The target is a DUF2958 domain-containing protein from Bacillota.

Target sequence: MKLITKELEKLFEKYPIGSQDGLAGKAKVIAKFFNPTGVGTWIITEGNKLENGDYEMFGYCHLGDDEMAELGYVMLSELENLKLPFGLKVERDLYMPKDCDLIQAMKTTGITPPSYMLEDYEKEQNNDNMDYDY

Starting minibinder sequence: QSEEERVVKAIYARIEFAANNGAPDERMVNLYKILALAYRAMGKSESDIRAIYTKDGVPESMIDEVLDEVFNQ

Predicted complex (target, then binder):
Amino acid sequence: MKLITKELEKLFEKYPIGSQDGLAGKAKVIAKFFNPTGVGTWIITEGNKLENGDYEMFGYCHLGDDEMAELGYVMLSELENLKLPFGLKVERDLYMPKDCDLIQAMKTTGITPPSYMLEDYEKEQNNDNMDYDY
Amino acid sequence: QSEEERVVKAIYARIEFAANNGAPDERMVNLYKILALAYRAMGKSESDIRAIYTKDGVPESMIDEVLDEVFNQ
């Protein structure tokens, strides 16, 4: 499948690298890529188009181990050039809820969010949803 | 476990997770297309794959859409 669409190009323009600094689990997801043959899920929140037409992307890179997964950079060309068995390729997830944040995307993927990100996320949710009358 | 069995298992794991979490038809169609591409590369015919998907309980309209895309474009 083609990993980049005109819609995704517009989202990269809206969310360049650095644009969601400090949001952690609240960062909006613009794309999710996955390896259908095994490990590999990339939940992308930011990206820049390069002069050569490639994309430098930033997001949560999960290569099968919740403890080793981390926020990082991946090139679109790296995903496009992965050689998978039986002529399969990295796929773009065709289901992304509107305004999906990083924690929500992890949960719909079956990824356990890291404790540091989940702790801050839950604290912010509790502060937003919990009103004290005192 | 053969490479074929491992890959089929991996794709089914994504299908089963998606189905159990209410994935929309578009995502389910795409996942079954990926599995059909794998089966075709393993030498299965369109009729072989249709039989598998029918036994799995995939809706007939979804099977038709998937196999048309994989075998006819």

All structures and binding outcomes described here were computed rather than measured.

## Variant 1: I34T

I34T was predicted to weaken binding greatly relative to the starting design, the first baseline. In the binder's second helix, I34 had packed against target F34, P36 and E91. Threonine kept P36, reached L88 and hydrogen-bonded to E91, but let go of F34. Binder R27, N30 and L31 also lost their packing on target D93, L94 and F34, respectively. A small polar side chain was probably a poor substitute for a hydrocarbon on this largely nonpolar patch.

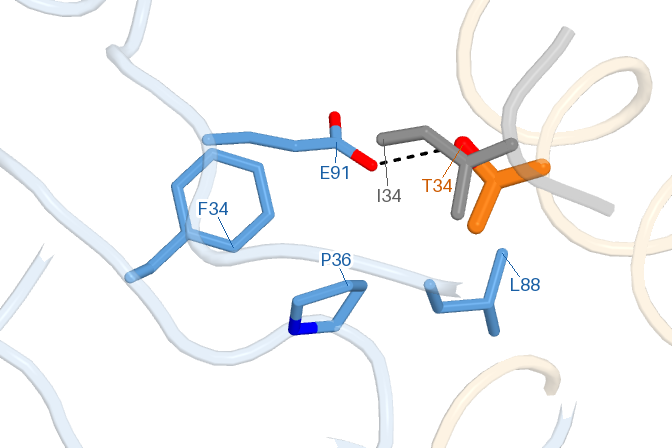
I34T near target F34, P36, L88 and E91, with the old side chain in gray, the new one in orange and target residues in blue. Here and below, any dashes link polar atoms that lie close in one sampled model; the discussion ignores those that don't recur across predictions.

## Variant 2: E4L

Computed binding fell steeply with E4L. Binder E4, early in the first helix, had rested against target F86. Leucine would ordinarily suit an aromatic neighbor, but the variant could not be placed reliably on the target, so the contacts leave this result unexplained.

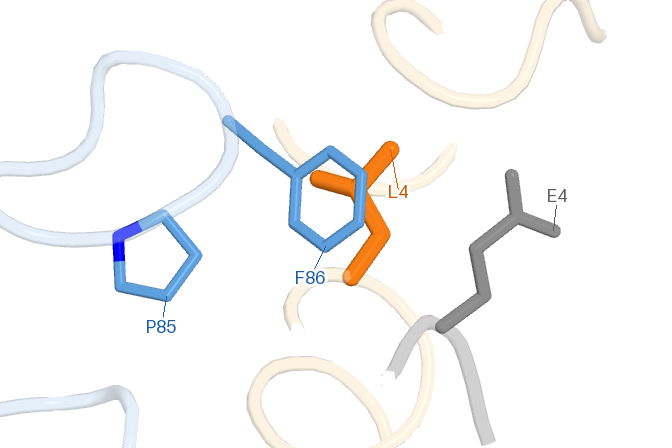
E4L, laid onto the earlier design's pose, beside target P85 and F86.

## Variant 3: E4Y+R6Q

E4Y+R6Q produced a large predicted loss. In the baseline, binder E4 touched target F86, while R6, on the same helix, hydrogen-bonded to the backbone of target T37. The variant's binding geometry was too uncertain to show what became of either interaction, and the two replacements could not be judged separately.

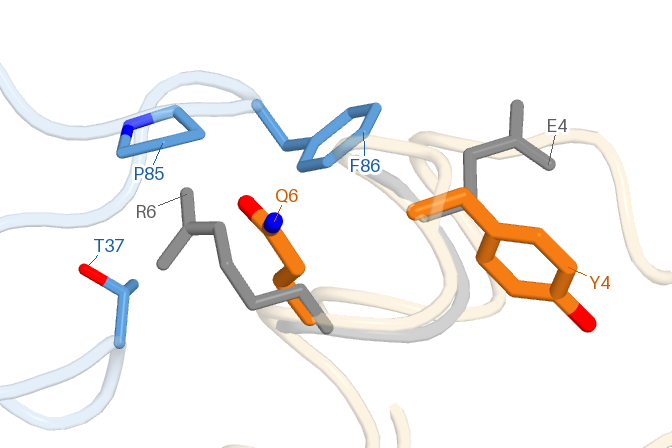
E4Y+R6Q with target T37, P85 and F86.

## Variant 4: R14H+F17N

R14H+F17N was predicted to strengthen binding, and both replacements were carried into a new baseline. In the first helix, R14 had packed on target F34 and hydrogen-bonded to the backbone at N35 and G38. Histidine gave up the G38 bond, kept the other contacts and added packing on P36.

Binder F17 had lain across target T108, T109 and G110. Asparagine instead hydrogen-bonded to the T108 backbone, and binder N21 gained both packing and a hydrogen bond there. A compact polar ring at 14 and a small amide at 17 may have matched these exposed backbone groups better, though neither could be credited alone.

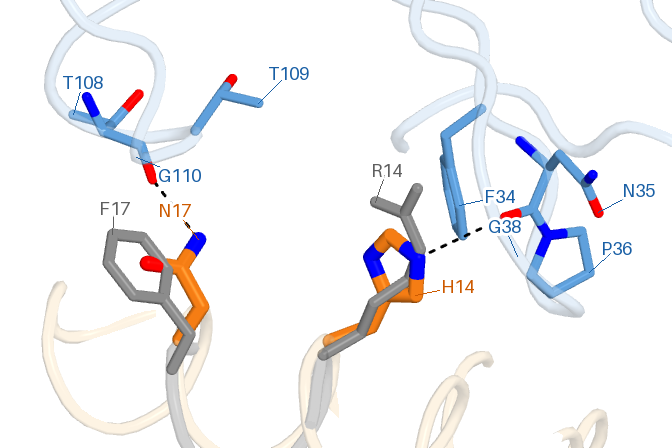
R14H+F17N with target F34, N35, P36, G38 and T108 to G110.

## Variant 5: E3V+L37F

E3V+L37F was computed to be unfavorable. Valine at binder position 3 packed on target P85 and F86, as glutamate had, and phenylalanine at 37 only grazed target L88, like the leucine before it. Binder R27 moved away from target K32 and gained contact with F34. The more hydrophobic side chains found no new partners, but the contacts offered no clear cause for the decline.

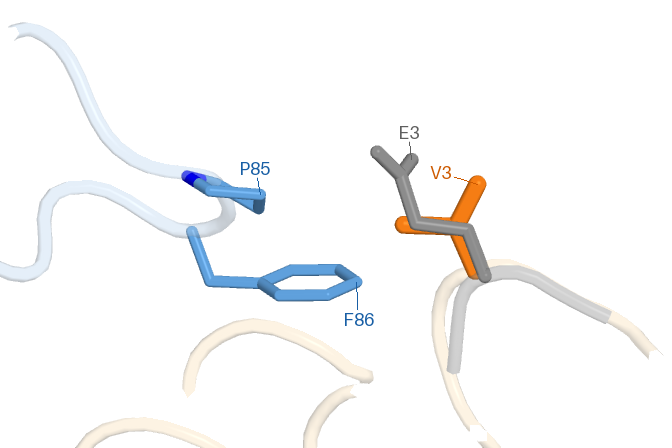
E3V beside target P85 and F86.

## Variant 6: E4Q+R27E

With E4Q+R27E, computed binding stayed about level, and the baseline was retained. Binder Q4 still touched target F86. In the second helix, R27 had packed on target D93 and Y95 and formed a salt bridge with D93, but sat near the positive K32. Glutamate lost those contacts, hydrogen-bonded to the L94 backbone and brought its negative charge close to D93. Binder E26 gained packing on L94. The charge reversal may simply have traded one repulsion for another.

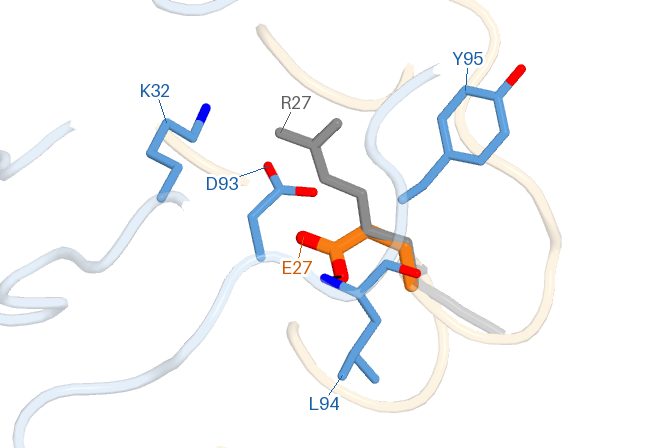
R27E among target K32, D93, L94 and Y95.

## Variant 7: V7Y

V7Y was predicted to be harmful. Tyrosine touched the same target residues as valine, T37, P85 and F86, but the surrounding contacts shifted. Binder I11 gained a backbone hydrogen bond with target P36 and packing on T37, and binder L37 settled against L88. Meanwhile, binder E3 lost both P85 and F86. The larger ring probably pushed the beginning of the first helix away from the target.

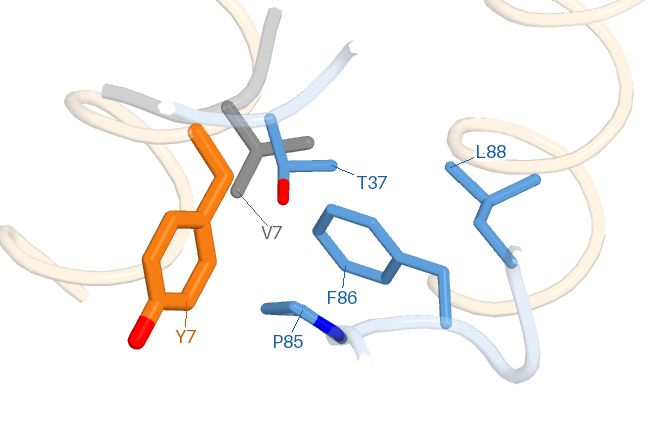
V7Y with target T37, P85, F86 and L88.

## Variant 8: N21Q

N21Q was predicted to be harmless but brought no gain, so it was not kept. At the end of the first helix, N21 had packed on target T108 and hydrogen-bonded to its backbone. The longer glutamine preserved only the packing, which suggests that this hydrogen bond contributed little.

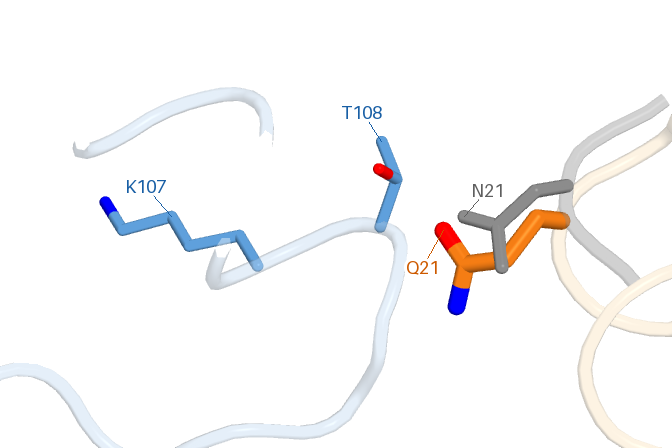
N21Q beside target K107 and T108.

## Variant 9: H14M

Computed binding went down sharply with H14M. Binder H14 had combined packing on target F34 and P36 with a hydrogen bond to the N35 backbone. Methionine has neither a ring nor a side-chain hydrogen-bond donor, a plausible reason for the loss. That remains tentative, because no dependable bound arrangement emerged for the variant.

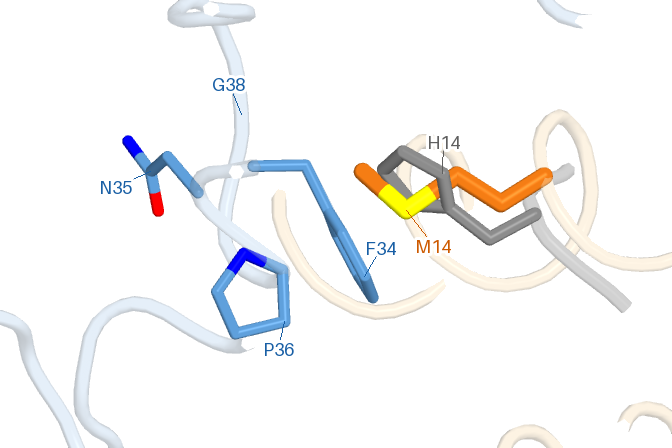
H14M with target F34, N35, P36 and G38.

## Variant 10: N17G

N17G led to a predicted loss. Binder N17 had hydrogen-bonded to the backbone of target T108, whereas glycine made no persistent contact with the target. Glycine also tends to destabilize helices, so the cost could have come from the missing interaction, a less stable first helix, or both.

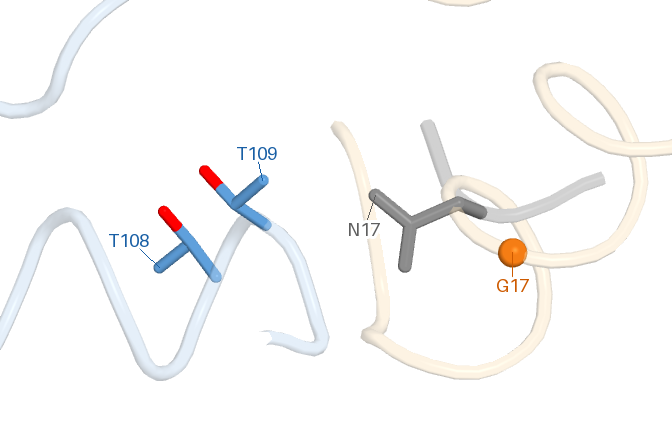
N17G beside target T108 and T109.

## Variant 11: R27Q

Computed binding went up with R27Q, which joined R14H+F17N in the baseline. Glutamine gave up the salt bridge to target D93 but hydrogen-bonded to that residue and to the L94 backbone, while packing along D93, L94 and Y95. The positive charge near target K32 was gone. Nearby, binder N21 gained a backbone hydrogen bond to Y95, A23 packed on Y95, and E26 packed on L94.

Arginine and glutamate had each faced a like charge at this position. A neutral amide probably suited it because it could hydrogen-bond without repelling either K32 or D93.

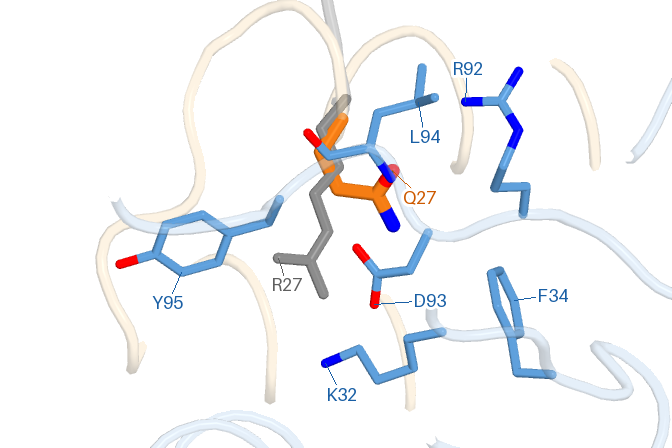
R27Q with target K32, F34 and R92 to Y95.

## Variant 12: A10V+I11M

A10V+I11M was computed to be strongly unfavorable. Binder A10 and I11 had packed on target T37 and P36, respectively. The new residues kept those partners, and valine also reached G38. However, binder V7 lost target P85, and H14 lost both P36 and its hydrogen bond to the N35 backbone. Extra bulk at 10 or a different shape at 11 may have disturbed the close fit of the first helix against this loop.

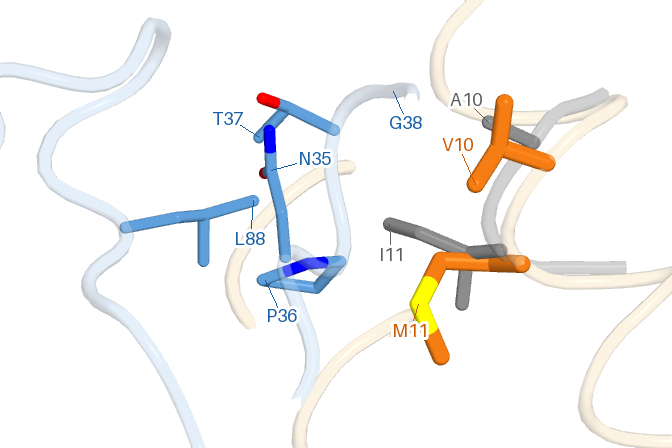
A10V+I11M with target N35 to G38 and L88.

## Variant 13: N30H

N30H left computed binding essentially unchanged and was not adopted. Like asparagine, histidine at this second-helix position hydrogen-bonded to the backbone of target R92 and packed on L94. Its ring also reached M1 and E91, but touching more of the target did not translate into a predicted gain.

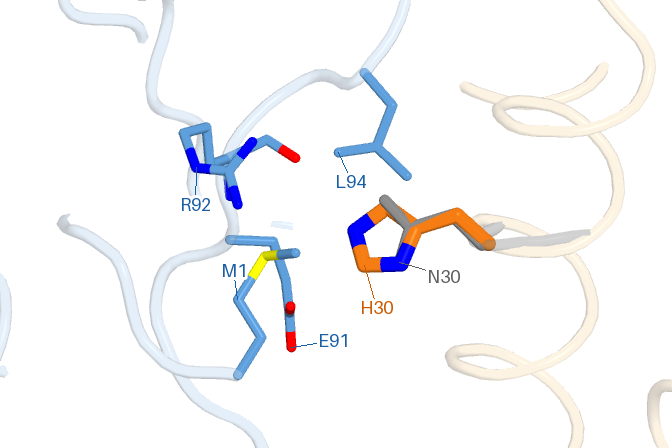
N30H with target M1, E91, R92 and L94.

## Variant 14: V7F+I11V

V7F+I11V was predicted to weaken binding substantially. Phenylalanine at binder position 7 kept target T37 and F86 but lost P85, and the shorter valine at 11 scarcely reached P36. Binder E3 lost F86, A10 shifted from T37 to G38, and N21 lost its hydrogen bond to Y95. As with V7Y, an aromatic ring at 7 may have displaced the helix, although the reduced packing at 11 could also have contributed.

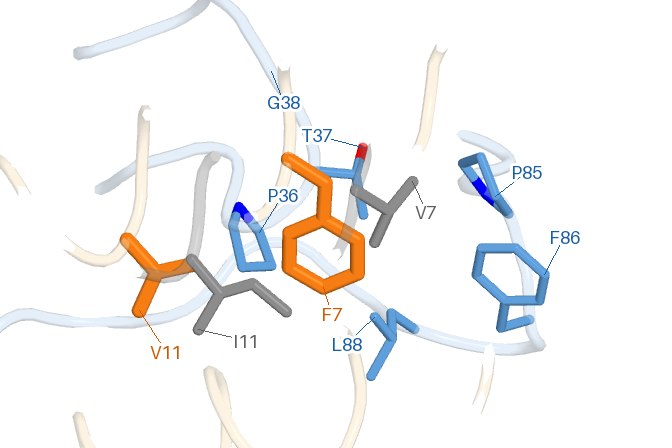
V7F+I11V with target P36, T37, G38, P85, F86 and L88.

## Variant 15: E3L+Q27H

The outcome of E3L+Q27H was a predicted loss. Both new residues reproduced the old contacts: binder L3 packed on target P85 and F86, and H27 kept the packing along D93 to Y95 and the hydrogen bonds to D93 and L94. Further along the second helix, N30 lost its bond to the target R92 backbone, I34 exchanged target F34 for L88, and A38 lost L88. This shift may have been costly, but could not be assigned to either replacement.

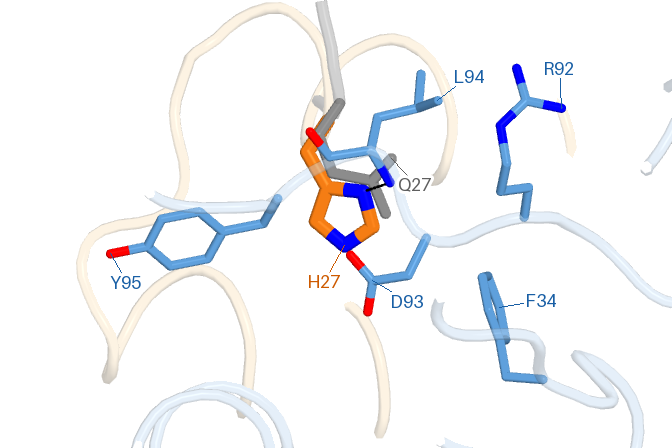
Q27H with target F34 and R92 to Y95.

## Variant 16: H14Y+N30R

H14Y+N30R lowered computed binding. Tyrosine at binder position 14 kept histidine's contacts and added packing on target N35 and a hydrogen bond to the G38 backbone. Arginine at 30 kept L94, reached M1 and formed a salt bridge with E91, but gave up the R92 backbone bond. Elsewhere, binder V7 lost target P85, I34 moved from target F34 to L88, and A38 lost L88. The larger side chains may have gained their local contacts at the expense of the overall fit.

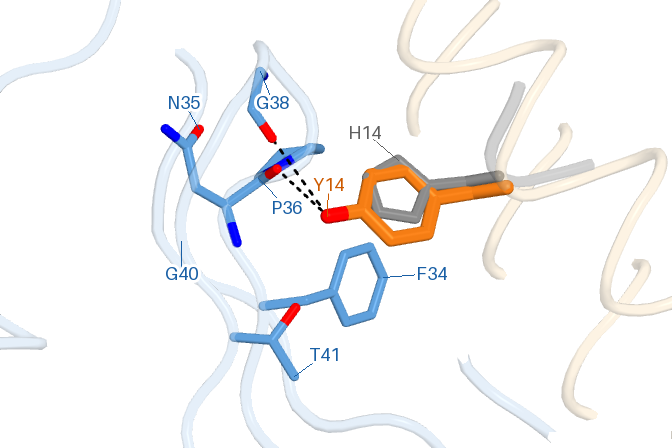
H14Y with target F34, N35, P36, G38, G40 and T41.

## Variant 17: E4Q

On its own, E4Q made no appreciable difference to computed binding, and the baseline stood. Glutamine packed on target F86 just as glutamate had, suggesting that the negative charge at binder position 4 was dispensable.

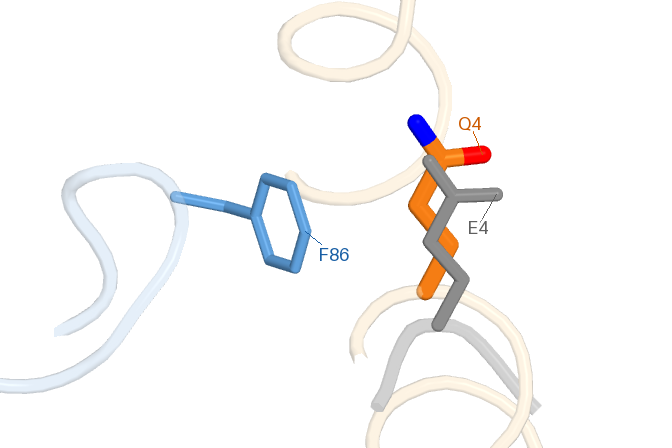
E4Q beside target F86.

## Variant 18: E4A

E4A was predicted to be neither helpful nor harmful, and was not carried forward. Alanine still touched target F86, although binder E3 lost its contact with that ring. Position 4 apparently needed neither a charge nor a long side chain. This tolerance left the steep predicted loss from leucine, on the starting design, unexplained.

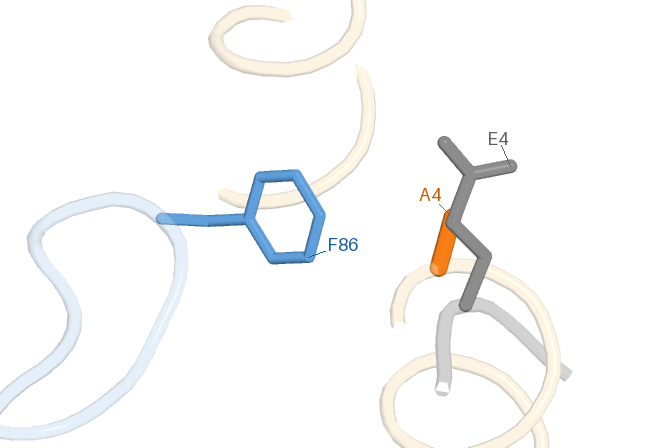
E4A beside target F86.

## The final design and the target's preferences

The best design was variant 11, which carried R14H+F17N+R27Q and was predicted to bind far more strongly than the starting design, with a confidently modelled interface.

Final sequence: QSEEERVVKAIYAHIENAANNGAPDEQMVNLYKILALAYRAMGKSESDIRAIYTKDGVPESMIDEVLDEVFNQ

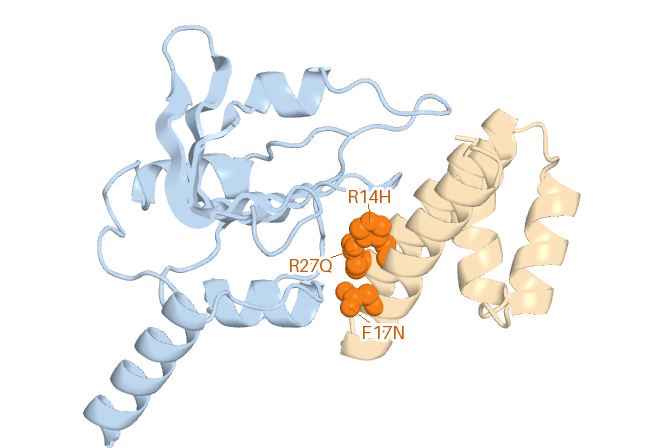
The whole final complex, with the target in pale blue, the binder in pale orange and side chains that differ from the start as orange spheres.

The predictions favored close, moderately sized nonpolar packing against target F34 to T37 and P85 to L88. Binder V7, A10, I11, L31 and I34 supplied much of it, with A38, A41 and M42 alongside. Aromatic residues at 7, threonine at 34 and the combination A10V+I11M were disfavored. Position 4 accepted glutamate, glutamine or alanine, while every variant with a larger hydrophobic residue at 4, or with valine or leucine at 3, had lower computed binding.

Around that packing, the predictions favored neutral polar side chains able to bond to the target's backbone. Histidine at binder position 14 did so at N35 while packing on F34 and P36, and methionine was a poor substitute. Asparagine was preferred to glycine at 17, although its bond to T108 was not among the final design's contacts. Position 21 accepted asparagine or glutamine, and position 30 asparagine or histidine. At 27, the predictions favored glutamine, which bonded to target D93 and L94 without placing a charge near K32 or D93. They gave little support to adding bulk for new contacts when neighboring residues lost their own.